The target is a DMP19 family protein from Faecalibacillus.

Target sequence: MYLRLCDLCEYGYELDQINDYQINFWLVYNFNGETGNGGVEQFLYNCHDQVDITLQTLQDVHLENSTRYLAESKEICPEKIEMYSNDEITEKLNQKDDTYYDESERECNTFLLQYLKENKEHFMKES

Starting binder: MFFFSGNRNASGLEELFHTLVSFKNWLKSNSGHADEDDDEDIEELIDELDEILAELEEEIEEEE

This is the structural model for those sequences.
Amino acid sequence: MYLRLCDLCEYGYELDQINDYQINFWLVYNFNGETGNGGVEQFLYNCHDQVDITLQTLQDVHLENSTRYLAESKEICPEKIEMYSNDEITEKLNQKDDTYYDESERECNTFLLQYLKENKEHFMKES
Amino acid sequence: MFFFSGNRNASGLEELFHTLVSFKNWLKSNSGHADEDDDEDIEELIDELDEILAELEEEIEEEE
Repeated sequence: MYLRLCDLCEYGYELDQINDYQINFWLVYNFNGETGNGGVEQFLYNCHDQVDITLQTLQDVHLENSTRYLAESKEICPEKIEMYSNDEITEKLNQKDDTYYDESERECNTFLLQYLKENKEHFMKES
Repeated sequence: MFFFSGNRNASGLEELFHTLVSFKNWLKSNSGHADEDDDEDIEELIDELDEILAELEEEIEEEE
């Protein structure tokens, strides 16, 4: 929880106005979007400060394939480096994309759809 | 204190708004190309997203 708030605050977002359900939705959506656009290497670079909280969220919401995808990719490239600056790292991360991305995309989109339907009340104002 | 040009205090709600808009657009694109398997559920979710977005937009304006 505390790490999530700190990570989002680095973008200047005011986090006392969004709840954990909304944060969970955003983290999963963003992971899938970044990996779909530029592979897991893009996610690790662009979202370096969010890697640990994203991994925790994937675990918490039981997206097992996506959890392995990110955890194994983090092991390959645990430090922030410029994208494509190390060919061996890029090749290993591309292999993780090949192994995991199709199921990860399906897993994430299925989750996002169901999570929003089941938790609609947490995405509406409470007045 | 309505003026903002990069007001950081409301950015969490705005980021959520843009994320949900993007997800809705993705659903619409897949609904137009999907088989019959989940079209009714997707249309219902788009309607629910429209309700959520309307309330979120109202909340964002109240923060200003």

Every structure and binding effect described here is a computed prediction, and none has been measured.

Trial 1 makes the swaps A10M, E15N and L45E. Binder Ala10 grazes target Glu14, binder Glu15 hydrogen-bonds to target Tyr13 and Trp26, and binder Leu45 rests on target Leu113 and Leu116. The complex is predicted to hold about as tightly as before, so the starting design remains the current lead. Hydrogen bonds to target Trp26 disappear, but binder Glu45 lies against target Leu113 and Lys117, and new contacts from binder Phe3 may compensate.

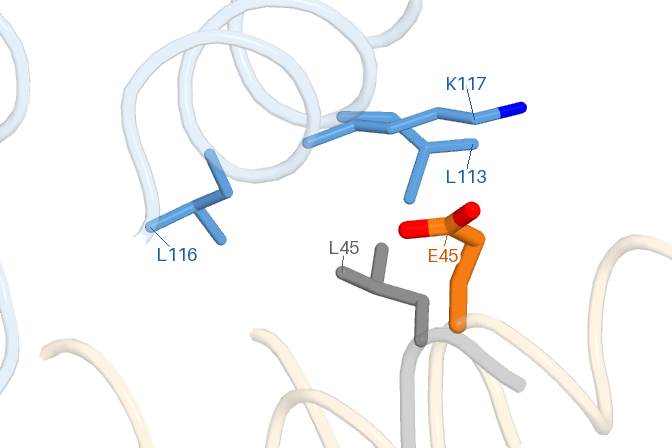
L45E near target Leu113, Leu116 and Lys117, with the old side chain gray, the new one orange and target residues blue. The close-ups each come from a single predicted structure, whose polar contacts are dashed; only those that persist from model to model count as bonds in the text.

Trial 2 tries R8E and S11R. Binder Arg8 and Ser11 both brush target Gly12, and the serine also skims target Glu14. Scoring suggests poorer binding. No reliable pose emerges, and such faint original contacts do not explain the loss.

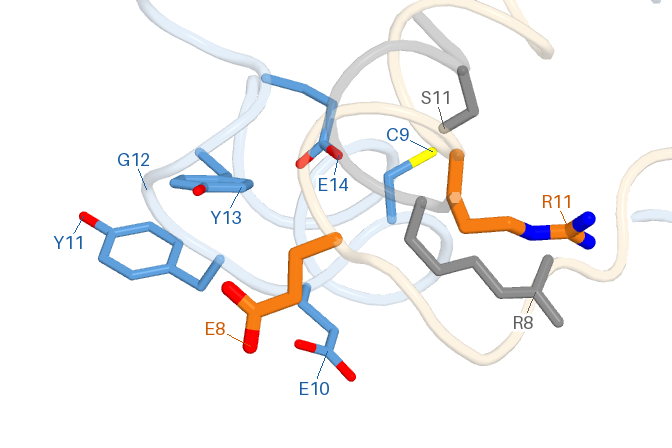
R8E and S11R beside target residues Cys9 through Glu14.

Trial 3 combines G12A, F23E and L49V. Binder Gly12 lightly touches target Tyr13, Glu14 and Ile18, and binder Leu49 meets target Leu116. Binder Phe23 sits among the target's Phe25, Tyr29, Leu112, Leu113 and Leu116. These swaps are predicted to harm binding. The pose is uncertain, but placing a carboxylate in that hydrophobic patch is a likely cost.

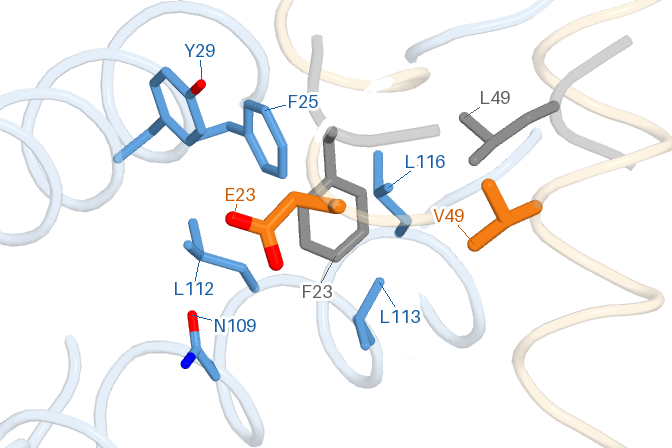
F23E and L49V with target Phe25, Tyr29, Leu112, Leu113 and Leu116.

Trial 4 introduces T19A, S22G and E63L. Binder Thr19 lies against target Phe25, Trp26 and Tyr29, hydrogen-bonding to the tryptophan. Binder Ser22 touches target Tyr29, and binder Glu63 hydrogen-bonds to target Gln17. The modelled complex binds more tightly, and this variant becomes the current lead. The pose shifts, binder Ala19 keeps the tyrosine contact, and the hydrogen bonds named above are lost. Smaller side chains may let the first helix settle better against the aromatic rings.

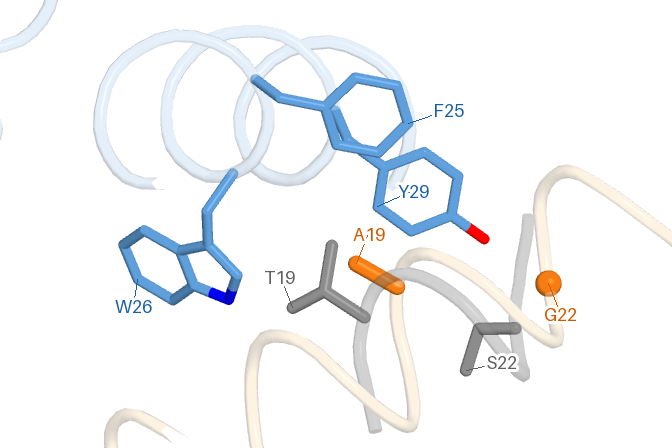
T19A and S22G facing target Phe25, Trp26 and Tyr29.

Trial 5 pairs L16A with L20E. Binder Leu16 leans on target Gln22, and binder Leu20 on target Phe25. Scoring suggests far poorer binding. No dependable pose is found. Shortening one leucine and charging the other probably strips away needed nonpolar packing.

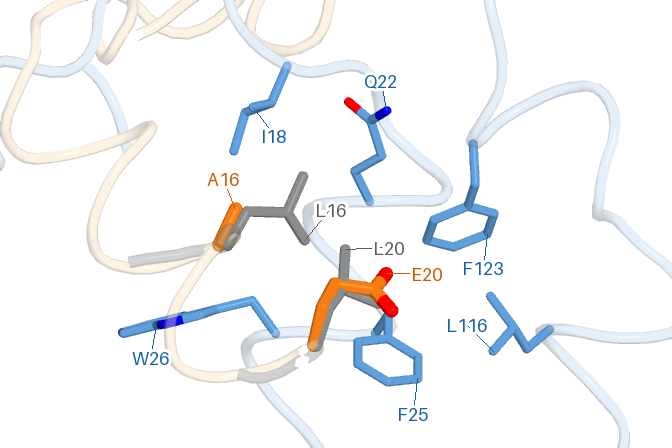
L16A and L20E, laid onto the earlier design's pose, near target Ile18, Gln22, Phe25 and Trp26.

Trial 6 tests A10L, A19M and E48R. Binder Ala10 skims target Gln17, binder Ala19 touches target Tyr29, and binder Glu48 forms a salt bridge with target Lys120. Together, the swaps are predicted to be strongly detrimental. The model cannot place this variant reliably. Methionine may crowd the aromatic rings, and arginine may repel the lysine.

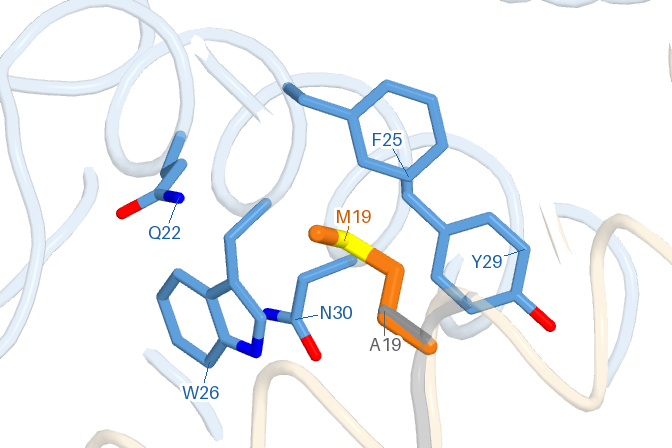
A19M, laid onto the earlier design's pose, near target Phe25, Trp26 and Tyr29.

Trial 7 brings A19I, F23T and I52Y. Binder Ala19 meets target Tyr29, binder Phe23 fills the hydrophobic patch, and binder Ile52 rests on target Phe123 and Met124. The complex is expected to bind about as tightly as the current lead, which stays. In a shifted pose, binder Ile19 reaches target Ile18 and Trp26, while binder Thr23 keeps only target Phe25 and Leu116. The binder's own Trp26 moves onto target Phe25 and Tyr29, perhaps replacing the missing ring.

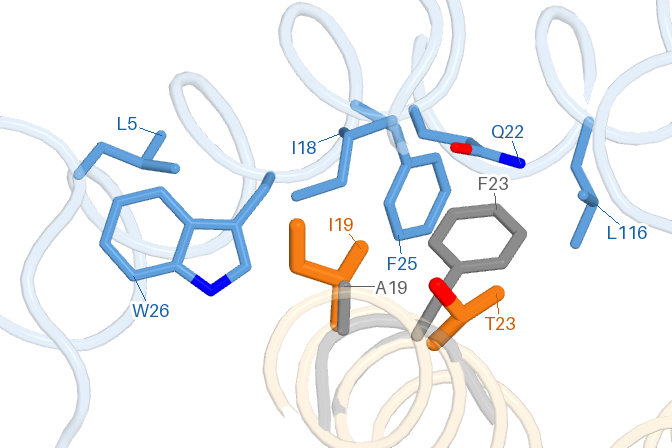
F23T and A19I, with the old binder laid onto the new pose, near target Ile18, Phe25, Trp26 and Leu116.

Trial 8 makes the swaps N9P and H33T. Neither binder Asn9 nor the binder's loop residue His33 has a lasting target contact. Scoring suggests essentially unchanged binding, and the current lead stays. Binder Pro9 picks up target Tyr11 while binder Thr33 remains free, so both positions seem peripheral.

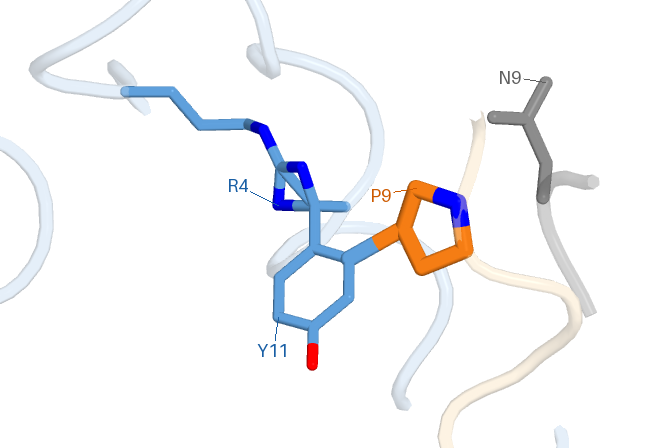
N9P, with the old binder laid onto the new pose, near target Arg4 and Tyr11.

Trial 9 combines L16G and F23Y. Binder Leu16 touches target Gln22, and binder Phe23 occupies the patch around target Phe25 and Leu112. This pair is predicted to damage binding severely. No trustworthy pose results. Glycine removes a side chain and loosens helices, while tyrosine may bury a hydroxyl without a partner, so either could be responsible.

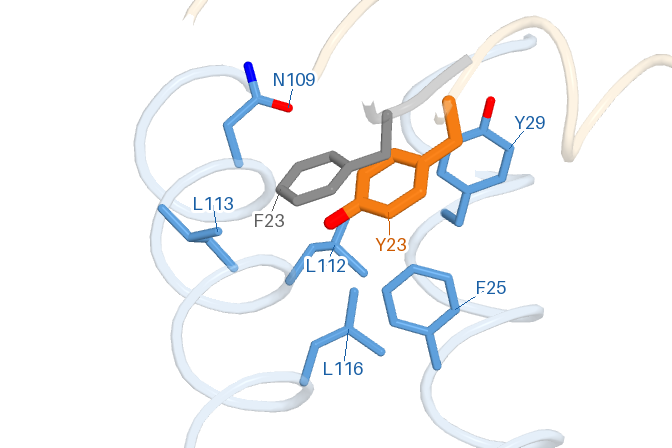
F23Y among target Phe25, Tyr29, Asn109, Leu112, Leu113 and Leu116.

Trial 10 tries E15K, L45Y and L63K. Binder Glu15 lies on target Trp26, binder Leu45 meets target Leu116 and Lys117, and binder Leu63 has no regular partner. The predicted complex is about as tight as the current lead, which is retained. The pose shifts, binder Lys15 hydrogen-bonds to the backbone of target Tyr13, and binder Tyr45 covers target Leu113 and Lys117. Lysine still rests on the tryptophan, suggesting that the carbon chain at binder position 15 matters more than its charge.

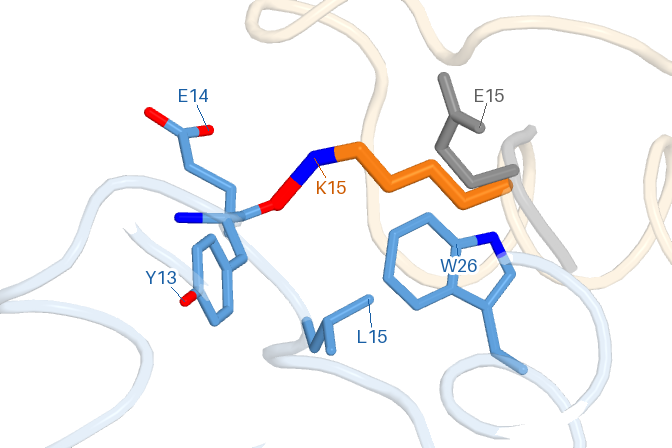
E15K beside target Tyr13, Glu14, Leu15 and Trp26.

Trial 11 introduces A10G, L13K and A19L. Binder Ala10 grazes target Gln17, binder Leu13 contacts target Gln17 and Ile18, and binder Ala19 meets target Tyr29. Scoring suggests much poorer binding. The pose moves, binder Lys13 loses the isoleucine contact, and binder Leu19 presses on target Phe25, Trp26 and Tyr29. Extra contact need not mean a better fit: leucine may wedge the helix away, whereas the tolerated isoleucine came with a smaller neighbor at binder position 23.

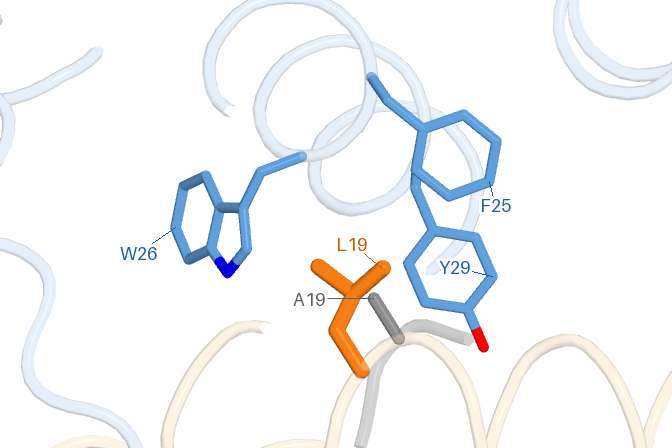
A19L against target Phe25, Trp26 and Tyr29.

Trial 12 pairs L16I with E55D. Binder Leu16 rests on target Gln22, and binder Glu55 hydrogen-bonds to the backbone of target Lys125. These swaps are predicted to benefit binding and are carried into the current lead. As the pose adjusts, binder Ile16 adds target Trp26, binder Ala19 gains target Phe25, and binder Asp55 keeps the hydrogen bond. Snugger aromatic packing plausibly outweighs the lost salt bridge from binder Glu48 to target Lys120.

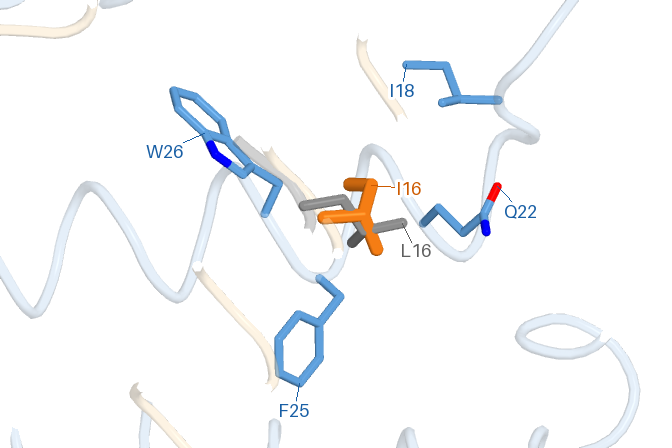
L16I with target Ile18, Gln22, Phe25 and Trp26.

Trial 13 tests S11A, L45V and E48I. Binder Ser11 has no persistent contact, binder Leu45 touches target Leu113 and Lys117, and binder Glu48 lies along target Lys120. The computed complex binds more tightly, making this the current lead. Binder Val45 sits on target Leu113 and Leu116, binder Ile48 spans target Lys117 and Lys120, and binder Glu44 gains a salt bridge to target Lys117. Lysines have nonpolar stems, so covering those while acids pair with the tips may explain the gain.

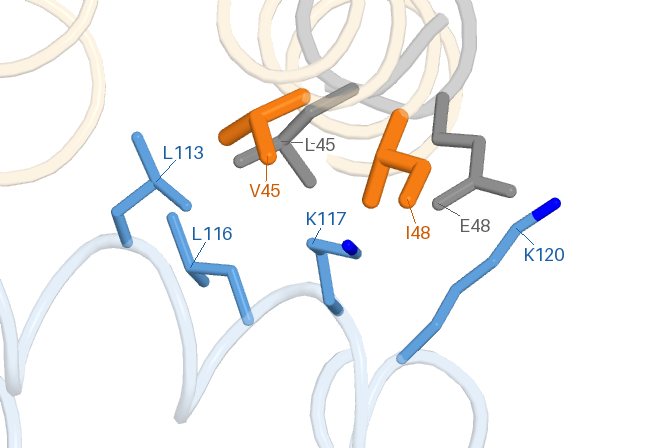
L45V and E48I with target Leu113, Leu116, Lys117 and Lys120.

Trial 14 brings E15M, H18R and D55S. Binder Glu15 now only brushes target Trp26, binder His18 has no stable partner, and binder Asp55 contacts target Met124 and the Lys125 backbone. Scoring suggests better binding, and the variant takes over as the current lead. Binder Met15 nestles among target Tyr11, Glu14, Leu15 and Trp26, and the nearby binder backbone gains hydrogen bonds to target Tyr13 and Gln17. Methionine's flexible, nonpolar chain is the likeliest cause, since binder Arg18 stays free and binder Ser55 preserves the old contacts.

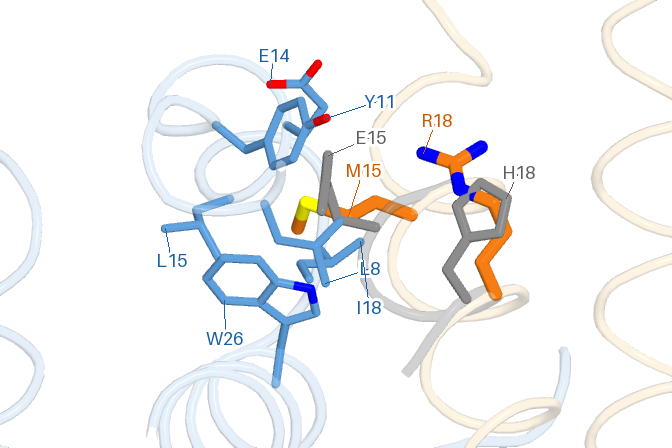
E15M and H18R near target Tyr11, Glu14, Leu15 and Trp26.

Trial 15 makes the swaps K28E and E51D. Binder Lys28 makes no regular target contact, while binder Glu51 touches target Met124 and forms a salt bridge with target Lys120. The pair is predicted to be neutral for binding and is not kept. Binder Asp51 retains both partners, so the shorter acid apparently suffices.

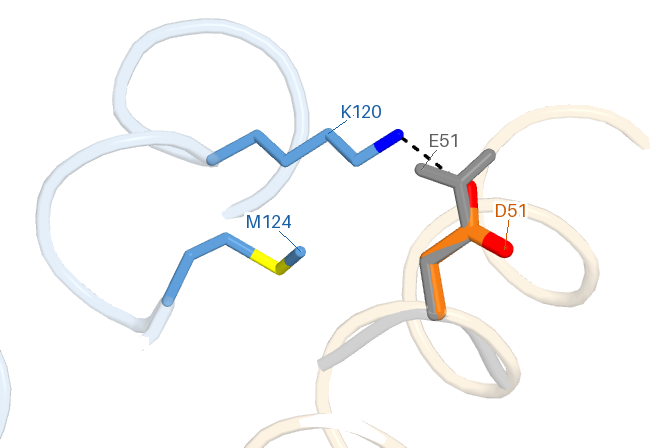
E51D beside target Lys120 and Met124.

Trial 16 combines N9P and L49I. Binder Asn9 skims target Tyr13 and Gln17, and binder Leu49 rests on target Leu116. The complex is expected to be about as tight as the current lead, which stands. Binder Ile49 keeps the leucine contact. The backbone of binder Pro9 hydrogen-bonds to target Gln17 as binder Arg8 and Ala11 let go of it, seemingly an even trade.

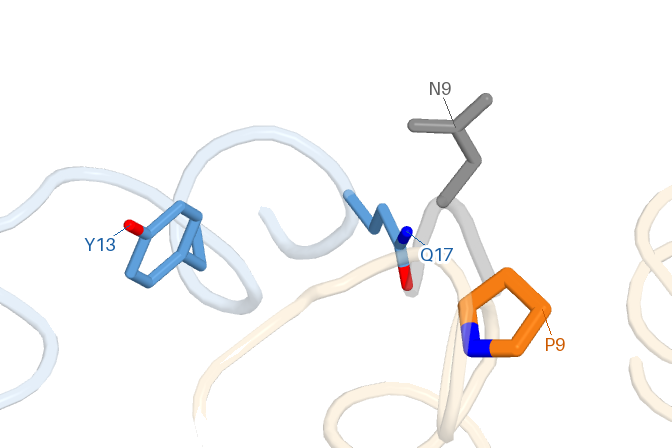
N9P beside target Tyr13 and Gln17.

Trial 17 tries N9D, F23L and I52T. Binder Asn9 grazes target Tyr13 and Gln17, binder Phe23 fills the hydrophobic patch, and binder Ile52 lies on target Phe123 and Met124. Scoring suggests far weaker binding. In an altered pose, binder Leu23 loses target Tyr29 and Leu116, binder Asp9 approaches the like-charged target Asp16, and binder Thr52 offers the same partners less nonpolar surface. Each may contribute, and unlike in trial 7, no other ring moves in.

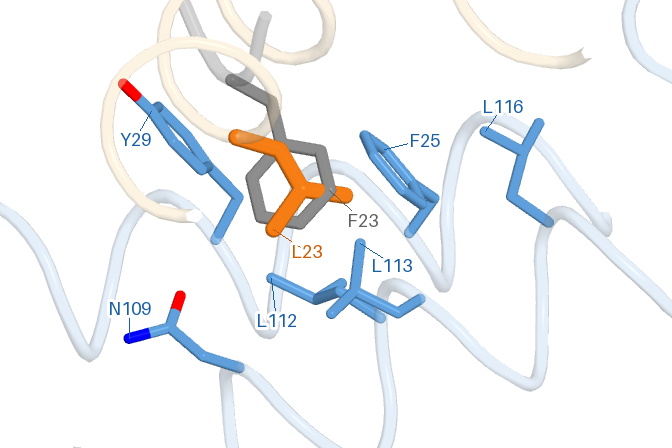
F23L among target Phe25, Tyr29, Leu112, Leu113 and Leu116.

Trial 18 introduces A11Y, L20R and F23W. Binder Ala11 touches target Tyr13 and hydrogen-bonds through its backbone to target Gln17. Binder Leu20 and Phe23 both contact target Phe25 and Leu116. The swaps are predicted to be highly detrimental to binding. The placement is too uncertain to read, but larger rings and a charge on this nonpolar face could all disrupt packing.

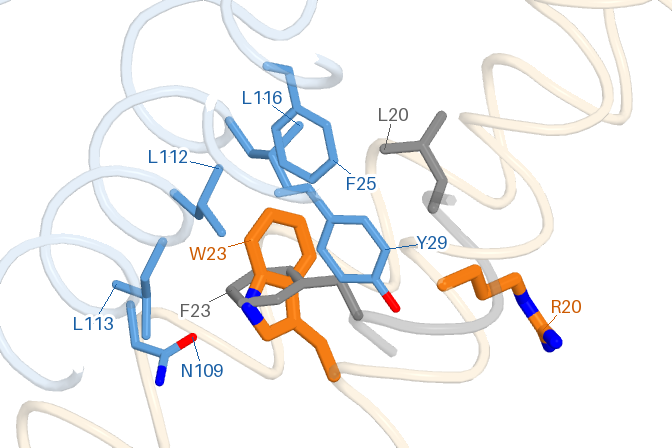
F23W and L20R, laid onto the earlier design's pose, near target Phe25, Tyr29, Leu112 and Leu116.

Trial 19 tests A11S, I16Y and G22S. Binder Ala11 meets target Tyr13 and Gln17, binder Ile16 touches target Ile18, Gln22 and Trp26, and binder Gly22 skims target Tyr29. The modelled complex binds far less tightly than the current lead. Binder Tyr16 loses target Gln22, binder Ser11 only grazes target Tyr13, and backbone hydrogen bonds from binder Arg8 and Gly12 vanish. The bulky ring may displace this end of the helix.

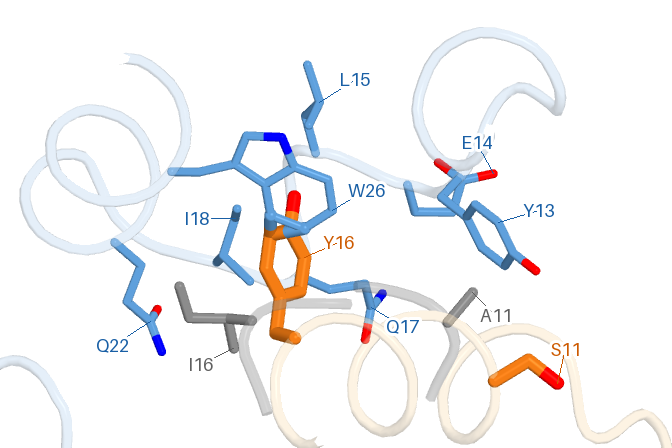
I16Y and A11S near target Tyr13, Gln17, Ile18, Gln22 and Trp26.

The best design overall comes from trial 14 and is predicted to bind far better than the start, with a confidently modelled interface. It carries S11A, E15M, L16I, H18R, T19A, S22G, L45V, E48I, E55S and E63L.

Final binder: MFFFSGNRNAAGLEMIFRALVGFKNWLKSNSGHADEDDDEDIEEVIDILDEILASLEEEIEELE

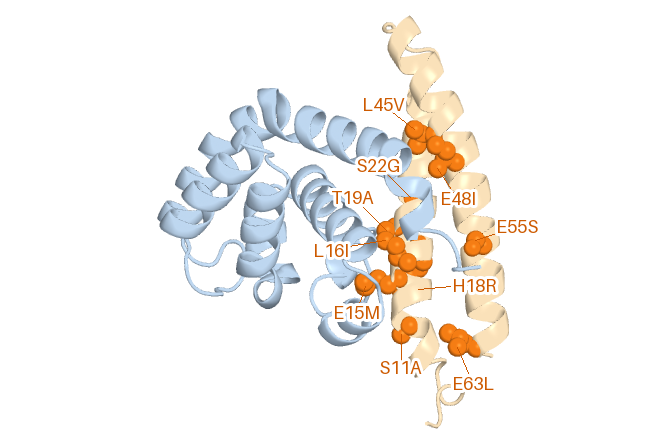
The final complex, with the target pale blue, the binder pale orange and side chains that differ from the start as orange spheres.

Because the swaps come in groups, preferences at single positions are inferences. On the binder's first helix, the predictions favor Phe23 and Leu20 against the patch formed by target Phe25, Tyr29, Leu112, Leu113 and Leu116. They favor nonpolar Met15 and Ile16 beside target Trp26, small residues at binder positions 19 and 22 facing target Tyr29, and a binder backbone around positions 8 to 12 that can hydrogen-bond to target Tyr13 and Gln17.

On the second helix, they favor aliphatic side chains at binder positions 45, 48, 49 and 52, covering target Leu113, Leu116, Phe123, Met124 and the lysine stems, though position 45 is forgiving. Acids at binder positions 41, 44, 51 and 62 pair with target Lys117, Lys120 and Lys125.

The predictions argue against charge at binder positions 20 and 23, tiny or aromatic residues at 16, leucine or methionine at 19, and replacing binder Phe23 unless another ring takes its place.